# Nanobody mutations against the Bacilli UPF0223 protein GCM10007971_20360

Target sequence: MSYSYPIDETWSQQEIVDVVNFFNLIEQAYENQVRRDDIIALYRRFKEIVPSKSEEKQLFATFTKASGYAPYPVVKQARNPEVKNIRM

Starting nanobody, numbered sequentially along the chain: EVQLVESGGGVVQPGGSLRLSCAASGFTFSDYLMYWYRQAAGIERELIASITPNGSPSYVDSVKGRFTISRDNSENTMYLQMNSLRAEDTGLYYCATPTVDNGRVYDVWGQGTLVTVSS

Computed backbone of the complex, before any changes:
């Protein structure tokens, strides 16, 4: 596990932890399988920390460049309430 | 100081069971996603299971149905129950978490606990 996650130096320590947990869960969606509800919960917290769509897109692009995993397809699947588990 | 300490490894026959523990200290354990990795000789560490702060588990296909990850946030401890062990499960088992120190993200690893599956 690498610490190459995109983080903002202005975030509190708790905010960094919450964002790192979100990106970790995105990785798990590609490497294994995750619950839809977990993605929704962590994404909701991510949006509280990063409310700007522009900033979200920048962070997602940075994460994809570093990891090879794209967060948006995972979040998109998680919006479908008939999906119980997400495996990319 | 952030610390992870694994225990419970040993020698077991194929088909046997072991229960690993990961004791955590120096951080708010209940806030973090936690991982089990293993490393066989000559192979890179591989993720085998993860667990969310609220206890939702995930597994790679090779261990699904045989291994159970769990956590006890009141005891700052994560567990891995390993059943139906196979020779290919032999390796050094690590717990890990990305943690935050001084605004920087670091991976924290335990020392590992050795699991040997042999007849």
């Amino acid at each position: 596990m690498s610490y190459s996650y995109p983080i903002d130096e202005t975030w509190s320590q708790q905010e960094i932890v919450d964002v790192v947990n979100f990106f970790n869960l995105i990785e798990q969606a590609y490497e294994n399988q995750v619950r839809r509800d977990d993605i929704i919960a962590l994404y909701r917290r991510f949006k509280e920390i990063v409310p700007s769509k522009s900033e979200e897109k920048q962070l997602f692009a940075t994460f994809t460049k570093a990891s090879g995993y794209a967060p948006y397809p995972v979040v998109k699947q998680a919006r479908n309430p008939e999906v119980k588990n997400i495996r990319m | 100081e952030v610390q992870l300490v694994e225990s419970g490894g040993g020698v077991v026959q194929p088909g046997g069971s072991l229960r690993l523990s990961c004791a955590a200290s120096g951080f708010t354990f209940s806030d973090y996603l936690m991982y089990w990795y293993r490393q066989a000789a000559g192979i890179e560490r591989e993720l085998i299971a993860s667990i969310t702060p609220n206890g939702s588990p995930s597994y790679v296909d090779s261990v699904k149905g045989r291994f159970t990850i769990s956590r006890d946030n009141s005891e700052n401890t994560m567990y891995l129950q390993m059943n139906s062990l196979r020779a290919e499960d032999t390796g050094l088992y690590y717990c890990a978490t990305p943690t935050v120190d001084n605004g920087r993200v670091y991976d924290v690893w335990g020392q590992g606990t050795l699991v040997t599956v042999s007849s």

All structures were computed models, and all binding outcomes were predictions drawn from them rather than measurements.

## D107->Y

Predicted affinity went down for the D107->Y mutant, so the starting design remained the parent. D107, in the binder's CDR3, had only grazed target M1, and with tyrosine the complex could not be modeled reliably. A rigid aromatic ring may have been hard to accommodate beside the target's N-terminus.

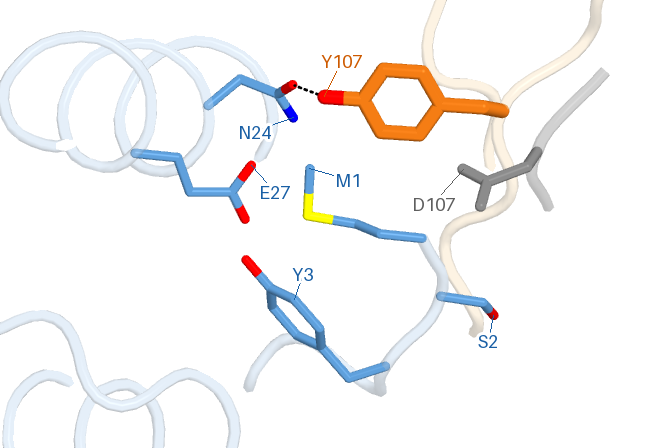
D107->Y with target M1, S2, Y3, N24 and E27, showing the old side chain in gray, the new in orange and target residues in blue. Dashes in these pictures mark polar contacts in a single prediction; some don't hold up in repeat predictions, and the text doesn't count them.

## R104->V

After R104->V in CDR3, the modeled interface was about as stable as before, and the parent was retained. The arginine had no consistent partner. Valine brushed target S2, Y3 and S4, and binder V105 gained a backbone hydrogen bond with target Y3, but these additions brought no clear benefit.

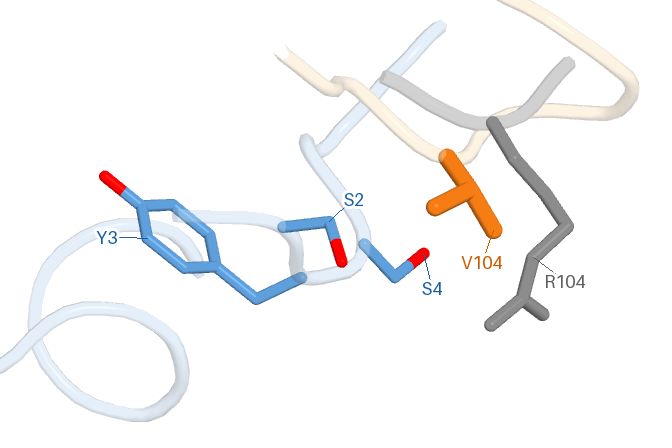
R104->V near target S2, Y3 and S4, with the old binder overlaid on the new pose.

## Y59->W

Y59->W in CDR2 left predicted binding neither appreciably stronger nor weaker, and was not kept. Y59 had hydrogen-bonded through its backbone to target N32, whereas tryptophan only skimmed that residue. This suggested that neither the bond nor the exact ring mattered much.

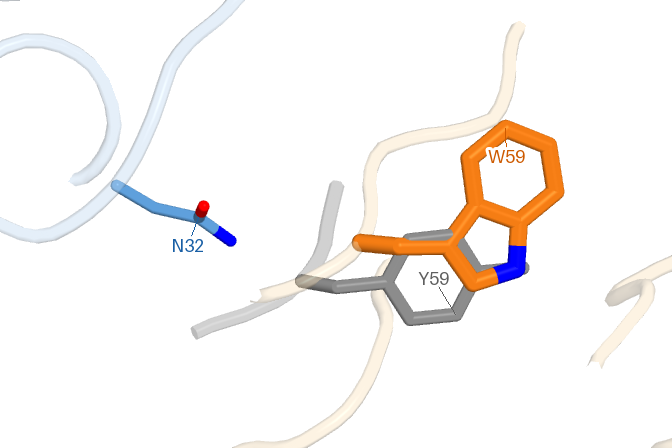
Y59->W beside target N32.

## P98->V

The P98->V mutant was predicted to bind the target better and became the parent. In CDR3, proline had rested against target V20, while valine lay loosely near target Y5, V20 and N24. Binder L33 lost its backbone hydrogen bond to target N21, and binder Y35 lost both its bond and its packing with target N24. The contacts therefore did not explain the gain, though removing proline's backbone constraint may have let the loop settle more comfortably.

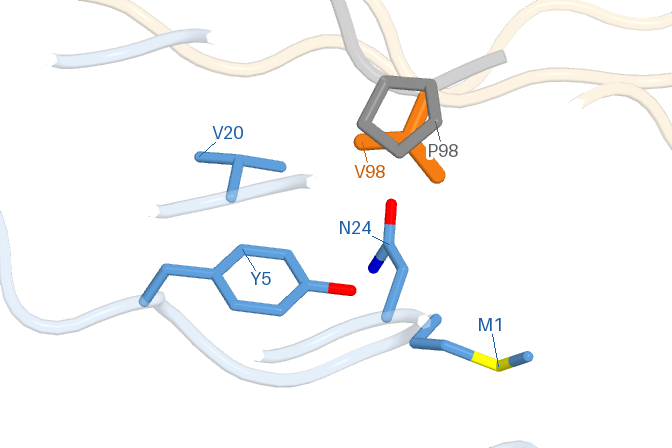
P98->V among target M1, Y5, V20 and N24.

## S58->N and T99->V

Predicted affinity rose sharply with S58->N and T99->V, and both were carried forward. In CDR2, asparagine kept serine's hydrogen bond to the backbone of target Q33 and also packed against that residue, consistent with its longer reach. CDR3 position 99 had no persistent target contact before or after. Elsewhere, binder L33 picked up packing with target L25, and binder V105 with target V20. Although N58 made the visible contact, an indirect contribution from V99 could not be excluded.

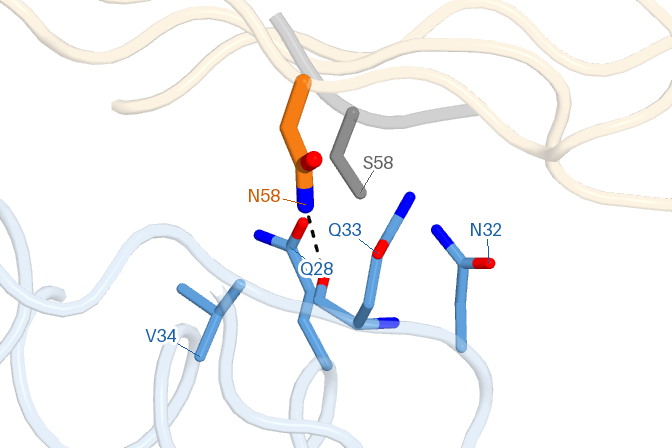
S58->N with target Q28, N32, Q33 and V34.

## L33->D

The interface after L33->D was predicted to be far less stable, and the mutation was dropped. CDR1 residue L33 had lain against N21 and L25 on a target helix, and the mutant yielded no dependable binding geometry. Aspartate probably gave up hydrophobic packing while placing a charge where it was costly to bury.

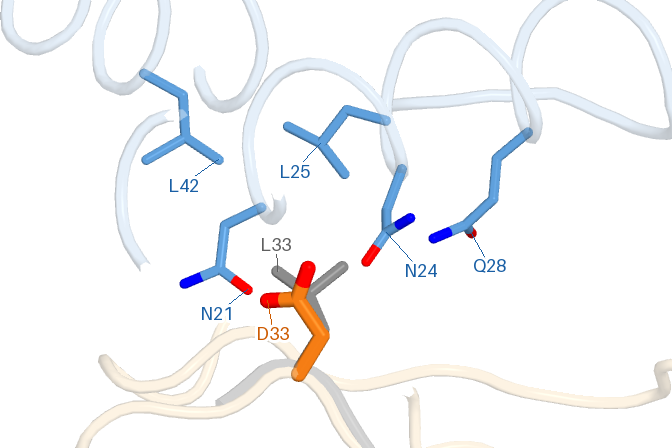
L33->D overlaid on the parent's pose, with target N21, N24, L25, Q28 and L42.

## L33->G

L33->G made the nanobody a much weaker predicted binder, so leucine stayed. Glycine removed the side chain that had covered target N21 and L25, and again no reliable pose emerged. Since this mutation added no charge, the loss of leucine's packing offered a common explanation for both substitutions.

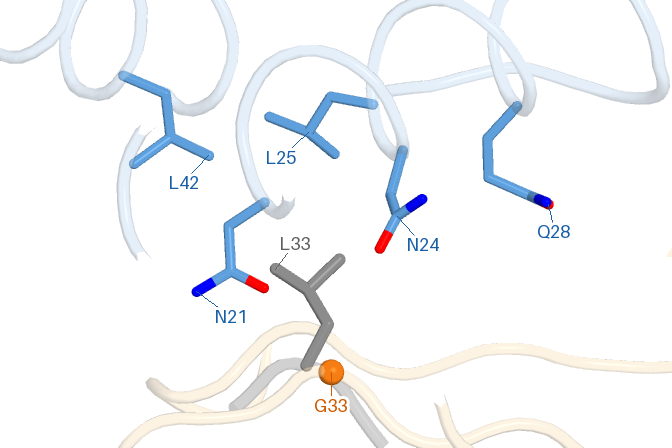
L33->G facing target N21, N24, L25, Q28 and L42.

## D31->L

The D31->L mutant was expected to be far less able to bind and was set aside. This CDR1 position kept its backbone hydrogen bond to target N21, and leucine added packing against target Q14. Binder S56 also gained a bond to target R35, and binder V105 met target I7. These contacts did not account for the decline; aspartate may have contributed through its charge or by shaping the loop.

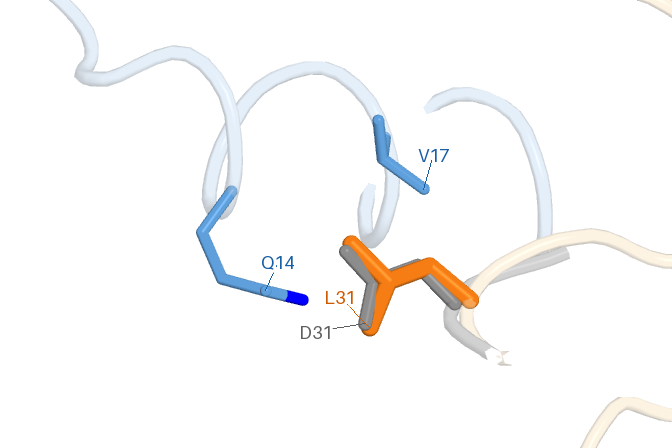
D31->L beside target Q14 and V17.

## S56->T and P57->R

Predicted affinity fell steeply with S56->T and P57->R in CDR2, leaving the parent unchanged. S56 had hydrogen-bonded to target D38, and the backbone of P57 to target R35. The mutant could not be placed with confidence. Threonine's extra methyl group, the loss of proline's rigidity or a positive charge near target R35 could each have contributed.

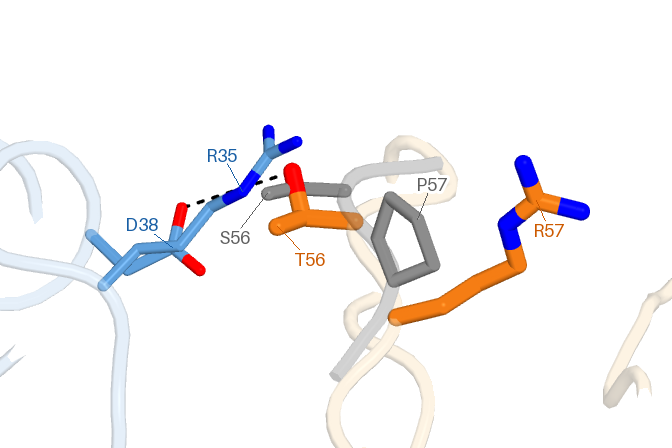
S56->T and P57->R with target R35 and D38.

## D31->T and N58->S

With D31->T and N58->S, the modeled interface was much less stable, and neither was kept. T31 preserved the backbone bond to target N21. Serine at 58 still bonded to the backbone of target Q33 but no longer packed against it. Binder L33 lost contact with target L25, while binder V105 gained target I7. The result fitted a useful role for N58 without isolating it, since replacing D31 alone had already been costly.

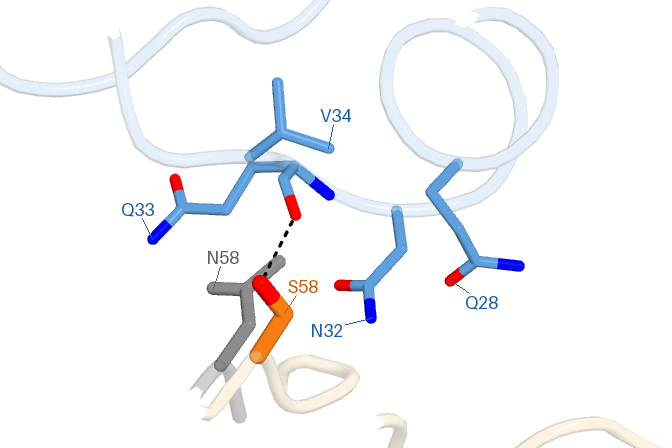
N58->S with target Q28, N32, Q33 and V34.

## D31->E, Y32->T, T52->G and N58->I

Together, D31->E, Y32->T, T52->G and N58->I greatly weakened predicted binding and were discarded. In the parent's CDR1, D31 had bonded to target N21 and Y32 had leaned on target V17. In CDR2, T52 had grazed target D38 and N58 had engaged target Q33. No trustworthy pose remained. Losing both an aromatic surface and a hydrogen-bonding amide was a plausible cause, but the effects could not be separated.

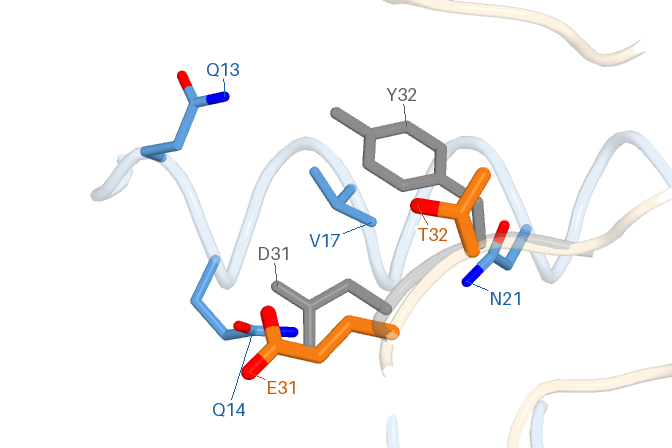
D31->E and Y32->T overlaid on the parent's pose, with target Q13, Q14, V17 and N21.

## N58->S, V98->F, N102->R and G103->R

The mutant carrying N58->S, V98->F, N102->R and G103->R was predicted to bind far less well and was not adopted. S58 kept only the hydrogen bond to target Q33. In CDR3, F98 packed against target M1 and N24, R102 stayed marginal to target Q13, and R103 bonded to the backbone of target E9 and W11. However, the binder shifted, its L33 lost target L25, and its D107 lost a hydrogen bond to target M1. The new contacts apparently did not compensate.

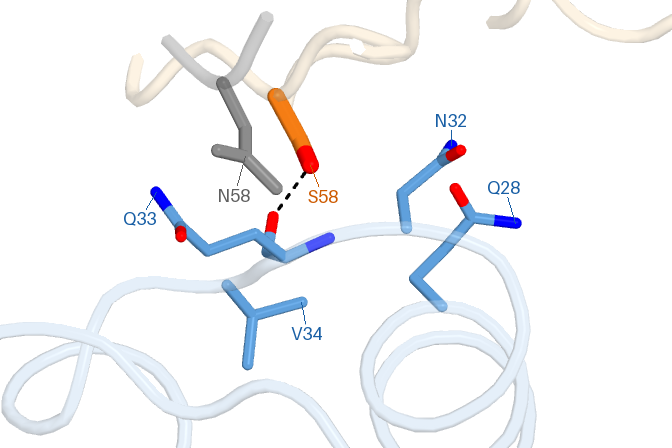
N58->S near target Q28, N32, Q33 and V34.

## L33->Y, Y35->L, S56->T and N58->F

Computed affinity dropped heavily with L33->Y, Y35->L, S56->T and N58->F, so the parent stood. The CDR1 mutations reshaped side chains that had packed against target N21, L25 and Q28, while those in CDR2 altered the hydrogen-bond partners of target D38 and Q33. The mutant's placement was uncertain. Aromatic rings at binder positions 33 and 58 may have crowded sites suited to smaller residues.

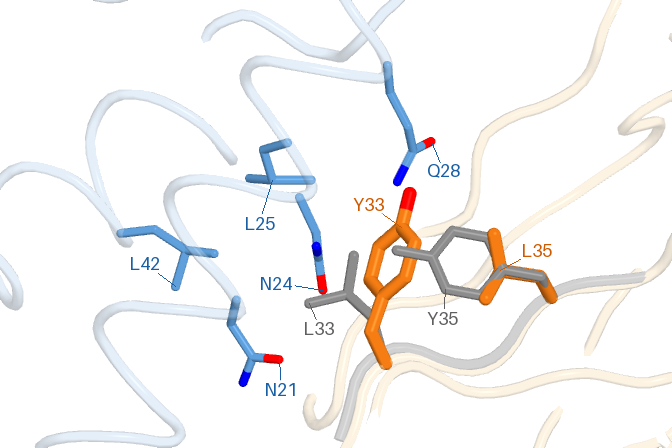
L33->Y and Y35->L overlaid on the parent's pose, with target N21, N24, L25, Q28 and L42.

## L33->D, Y35->R, N58->P and D107->A

After L33->D, Y35->R, N58->P and D107->A, the predicted interface was far less stable, and the set was rejected. The original residues had contacted target N21, L25, Q28, Q33 and M1, and their replacements gave no convincing complex. L33->D had been damaging alone, so little could be learned about the other mutations.

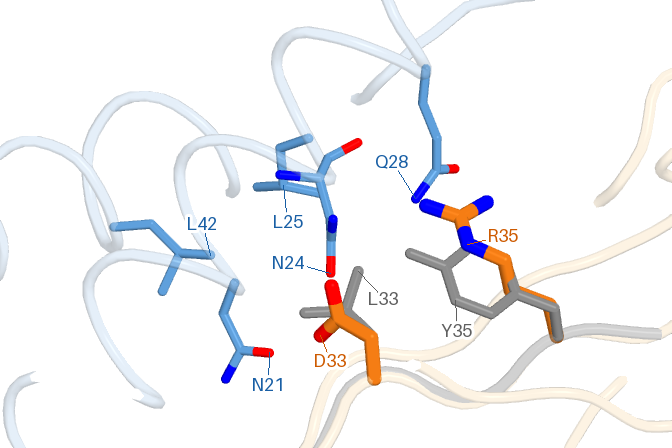
L33->D and Y35->R overlaid on the parent's pose, with target N21, N24, L25, Q28 and L42.

## N54->D and G103->L

N54->D and G103->L rendered the nanobody a weaker predicted binder and were not retained. CDR2 position 54 had no stable partner in either form. In CDR3, G103 had brushed target I7, whereas leucine packed against target E9. Binder S56 gained a bond to target R35, but binder N58 lost its packing with target Q33. Setting a hydrophobic side chain against glutamate was perhaps a poor exchange, although the new charge at 54 could also have mattered.

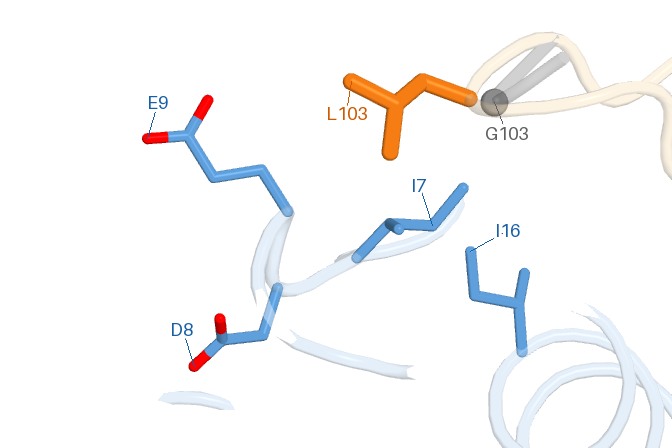
G103->L with target I7, D8, E9 and I16.

## D31->R, S56->Y, N58->D and V98->F

The combination of D31->R, S56->Y, N58->D and V98->F was expected to leave the nanobody much less able to bind, and was dropped. R31 kept the backbone bond to target N21 and added a bond and packing with target Q14, while F98 lay against target V17, V20 and N21. In CDR2, Y56 lost serine's bond to target D38. D58 traded target Q33 for target V34 and the R35 backbone, coming close to the acidic D38. Charge repulsion and the lost bonds may have outweighed the added packing.

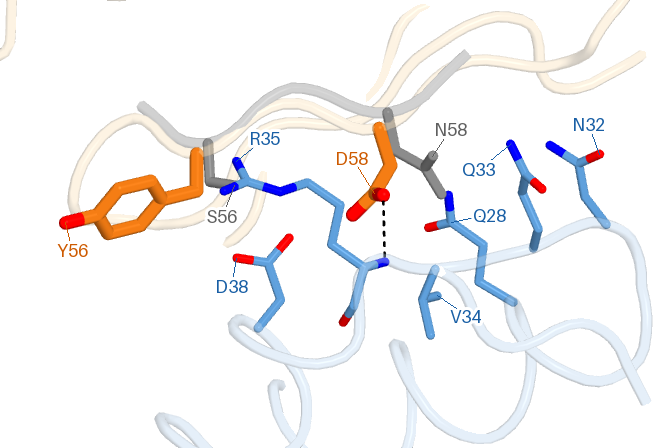
N58->D and S56->Y with target Q28, N32, Q33, V34, R35 and D38.

## L33->A, Y35->Q, S50->H and D107->V

Predicted affinity was far lower with L33->A, Y35->Q, S50->H and D107->V, and the parent was kept. Binder L33 had packed against target N21 and L25, and binder Y35 against target Q28. S50 in CDR2 had hydrogen-bonded to that same glutamine, and D107 to the backbone of target M1. No reliable model resulted. Alanine was probably too short to replace leucine, echoing L33->G, though the other mutations may have shared responsibility.

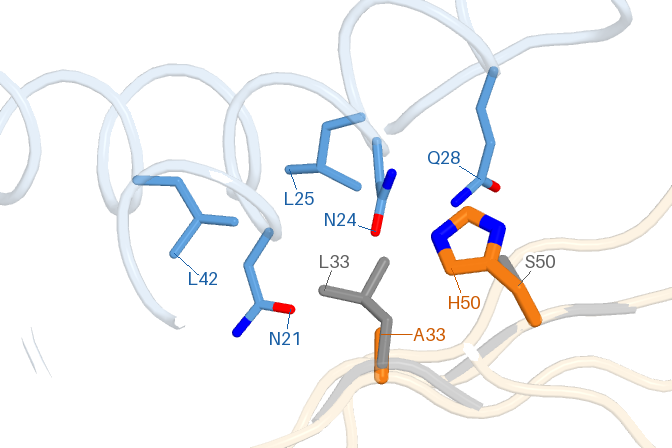
L33->A and S50->H overlaid on the parent's pose, with target N21, N24, L25, Q28 and L42.

## T52->I, Y59->K, V100->Y and D107->M

The modeled interface was more stable after T52->I, Y59->K, V100->Y and D107->M, and all were kept. In CDR2, I52 packed against target D38 and L42, where threonine had hardly reached D38, and K59 gave up a backbone bond to target Q33. In CDR3, V100 had made a backbone bond to target Q13 and packed against target I16, V17 and V20; tyrosine instead lay against Q13 and I16. M107 held target M1 through a bond between backbones, replacing aspartate's bond and packing.

The binder also shifted. Its Y35 regained packing with target N24 and its framework residue L47 met target Q28 and N32, while its S56 and N58 released target D38 and Q33, respectively. Broader packing plausibly outweighed the lost hydrogen bonds, but no single mutation could be credited.

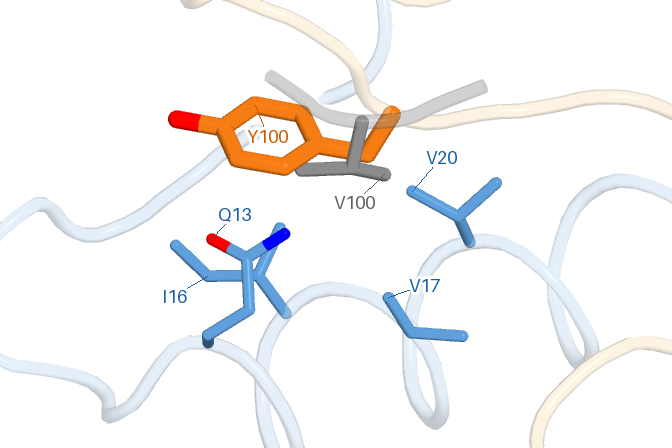
V100->Y with target Q13, I16, V17 and V20.

## The design with T52->I, S58->N, Y59->K, P98->V, T99->V, V100->Y and D107->M

This last mutant was the best overall, with a confidently modeled interface and far better predicted binding than the starting nanobody.

Final sequence: EVQLVESGGGVVQPGGSLRLSCAASGFTFSDYLMYWYRQAAGIERELIASIIPNGSPNKVDSVKGRFTISRDNSENTMYLQMNSLRAEDTGLYYCATVVYDNGRVYMVWGQGTLVTVSS

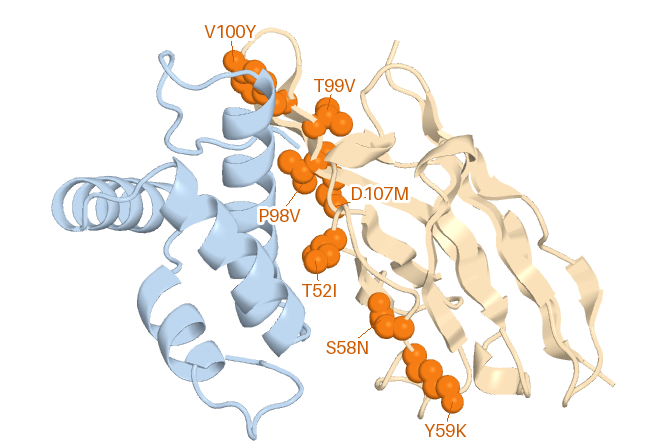
The whole final complex, with the target in pale blue, the binder in pale orange and side chains that differ from the start as orange spheres.

In CDR1, the predictions favored a medium-sized aliphatic side chain at 33, with leucine covering target N21 and L25. They also favored aspartate at 31, although its bond to target N21 used only the backbone. The binder's aromatic Y32 rested on target V17, and its Y35 engaged target N24 and Q28; neither was mutated alone.

In CDR2, the favored combinations had a hydrophobic I52 against target D38 and L42, and a neutral amide at 58, which finally packed against target R35. The framework contributed too, with L47 on target Q28 and N32, and the acidic D61 forming a salt bridge with target K84 and a hydrogen bond with target N85.

In CDR3, the predictions preferred valine to proline at 98, where it ended against target Y3 and N24, and accommodated an aromatic Y100 on target Q13 and I16. Binder R104, V105 and M107 hydrogen-bonded to target S2, Y3 and M1, respectively, and the nonpolar V105 also packed against target Y3, Y5 and V20.

The clearest things to avoid in the binder were removing or charging the side chain at 33, leucine at 31 and tyrosine at 107. Phenylalanine at 98, large residues at 103 and an acid at 58 were also disfavored, though only in combinations. Extra contacts alone were a poor guide, and every predicted improvement came from mutating CDR2 or CDR3 while leaving the CDR1 sequence intact.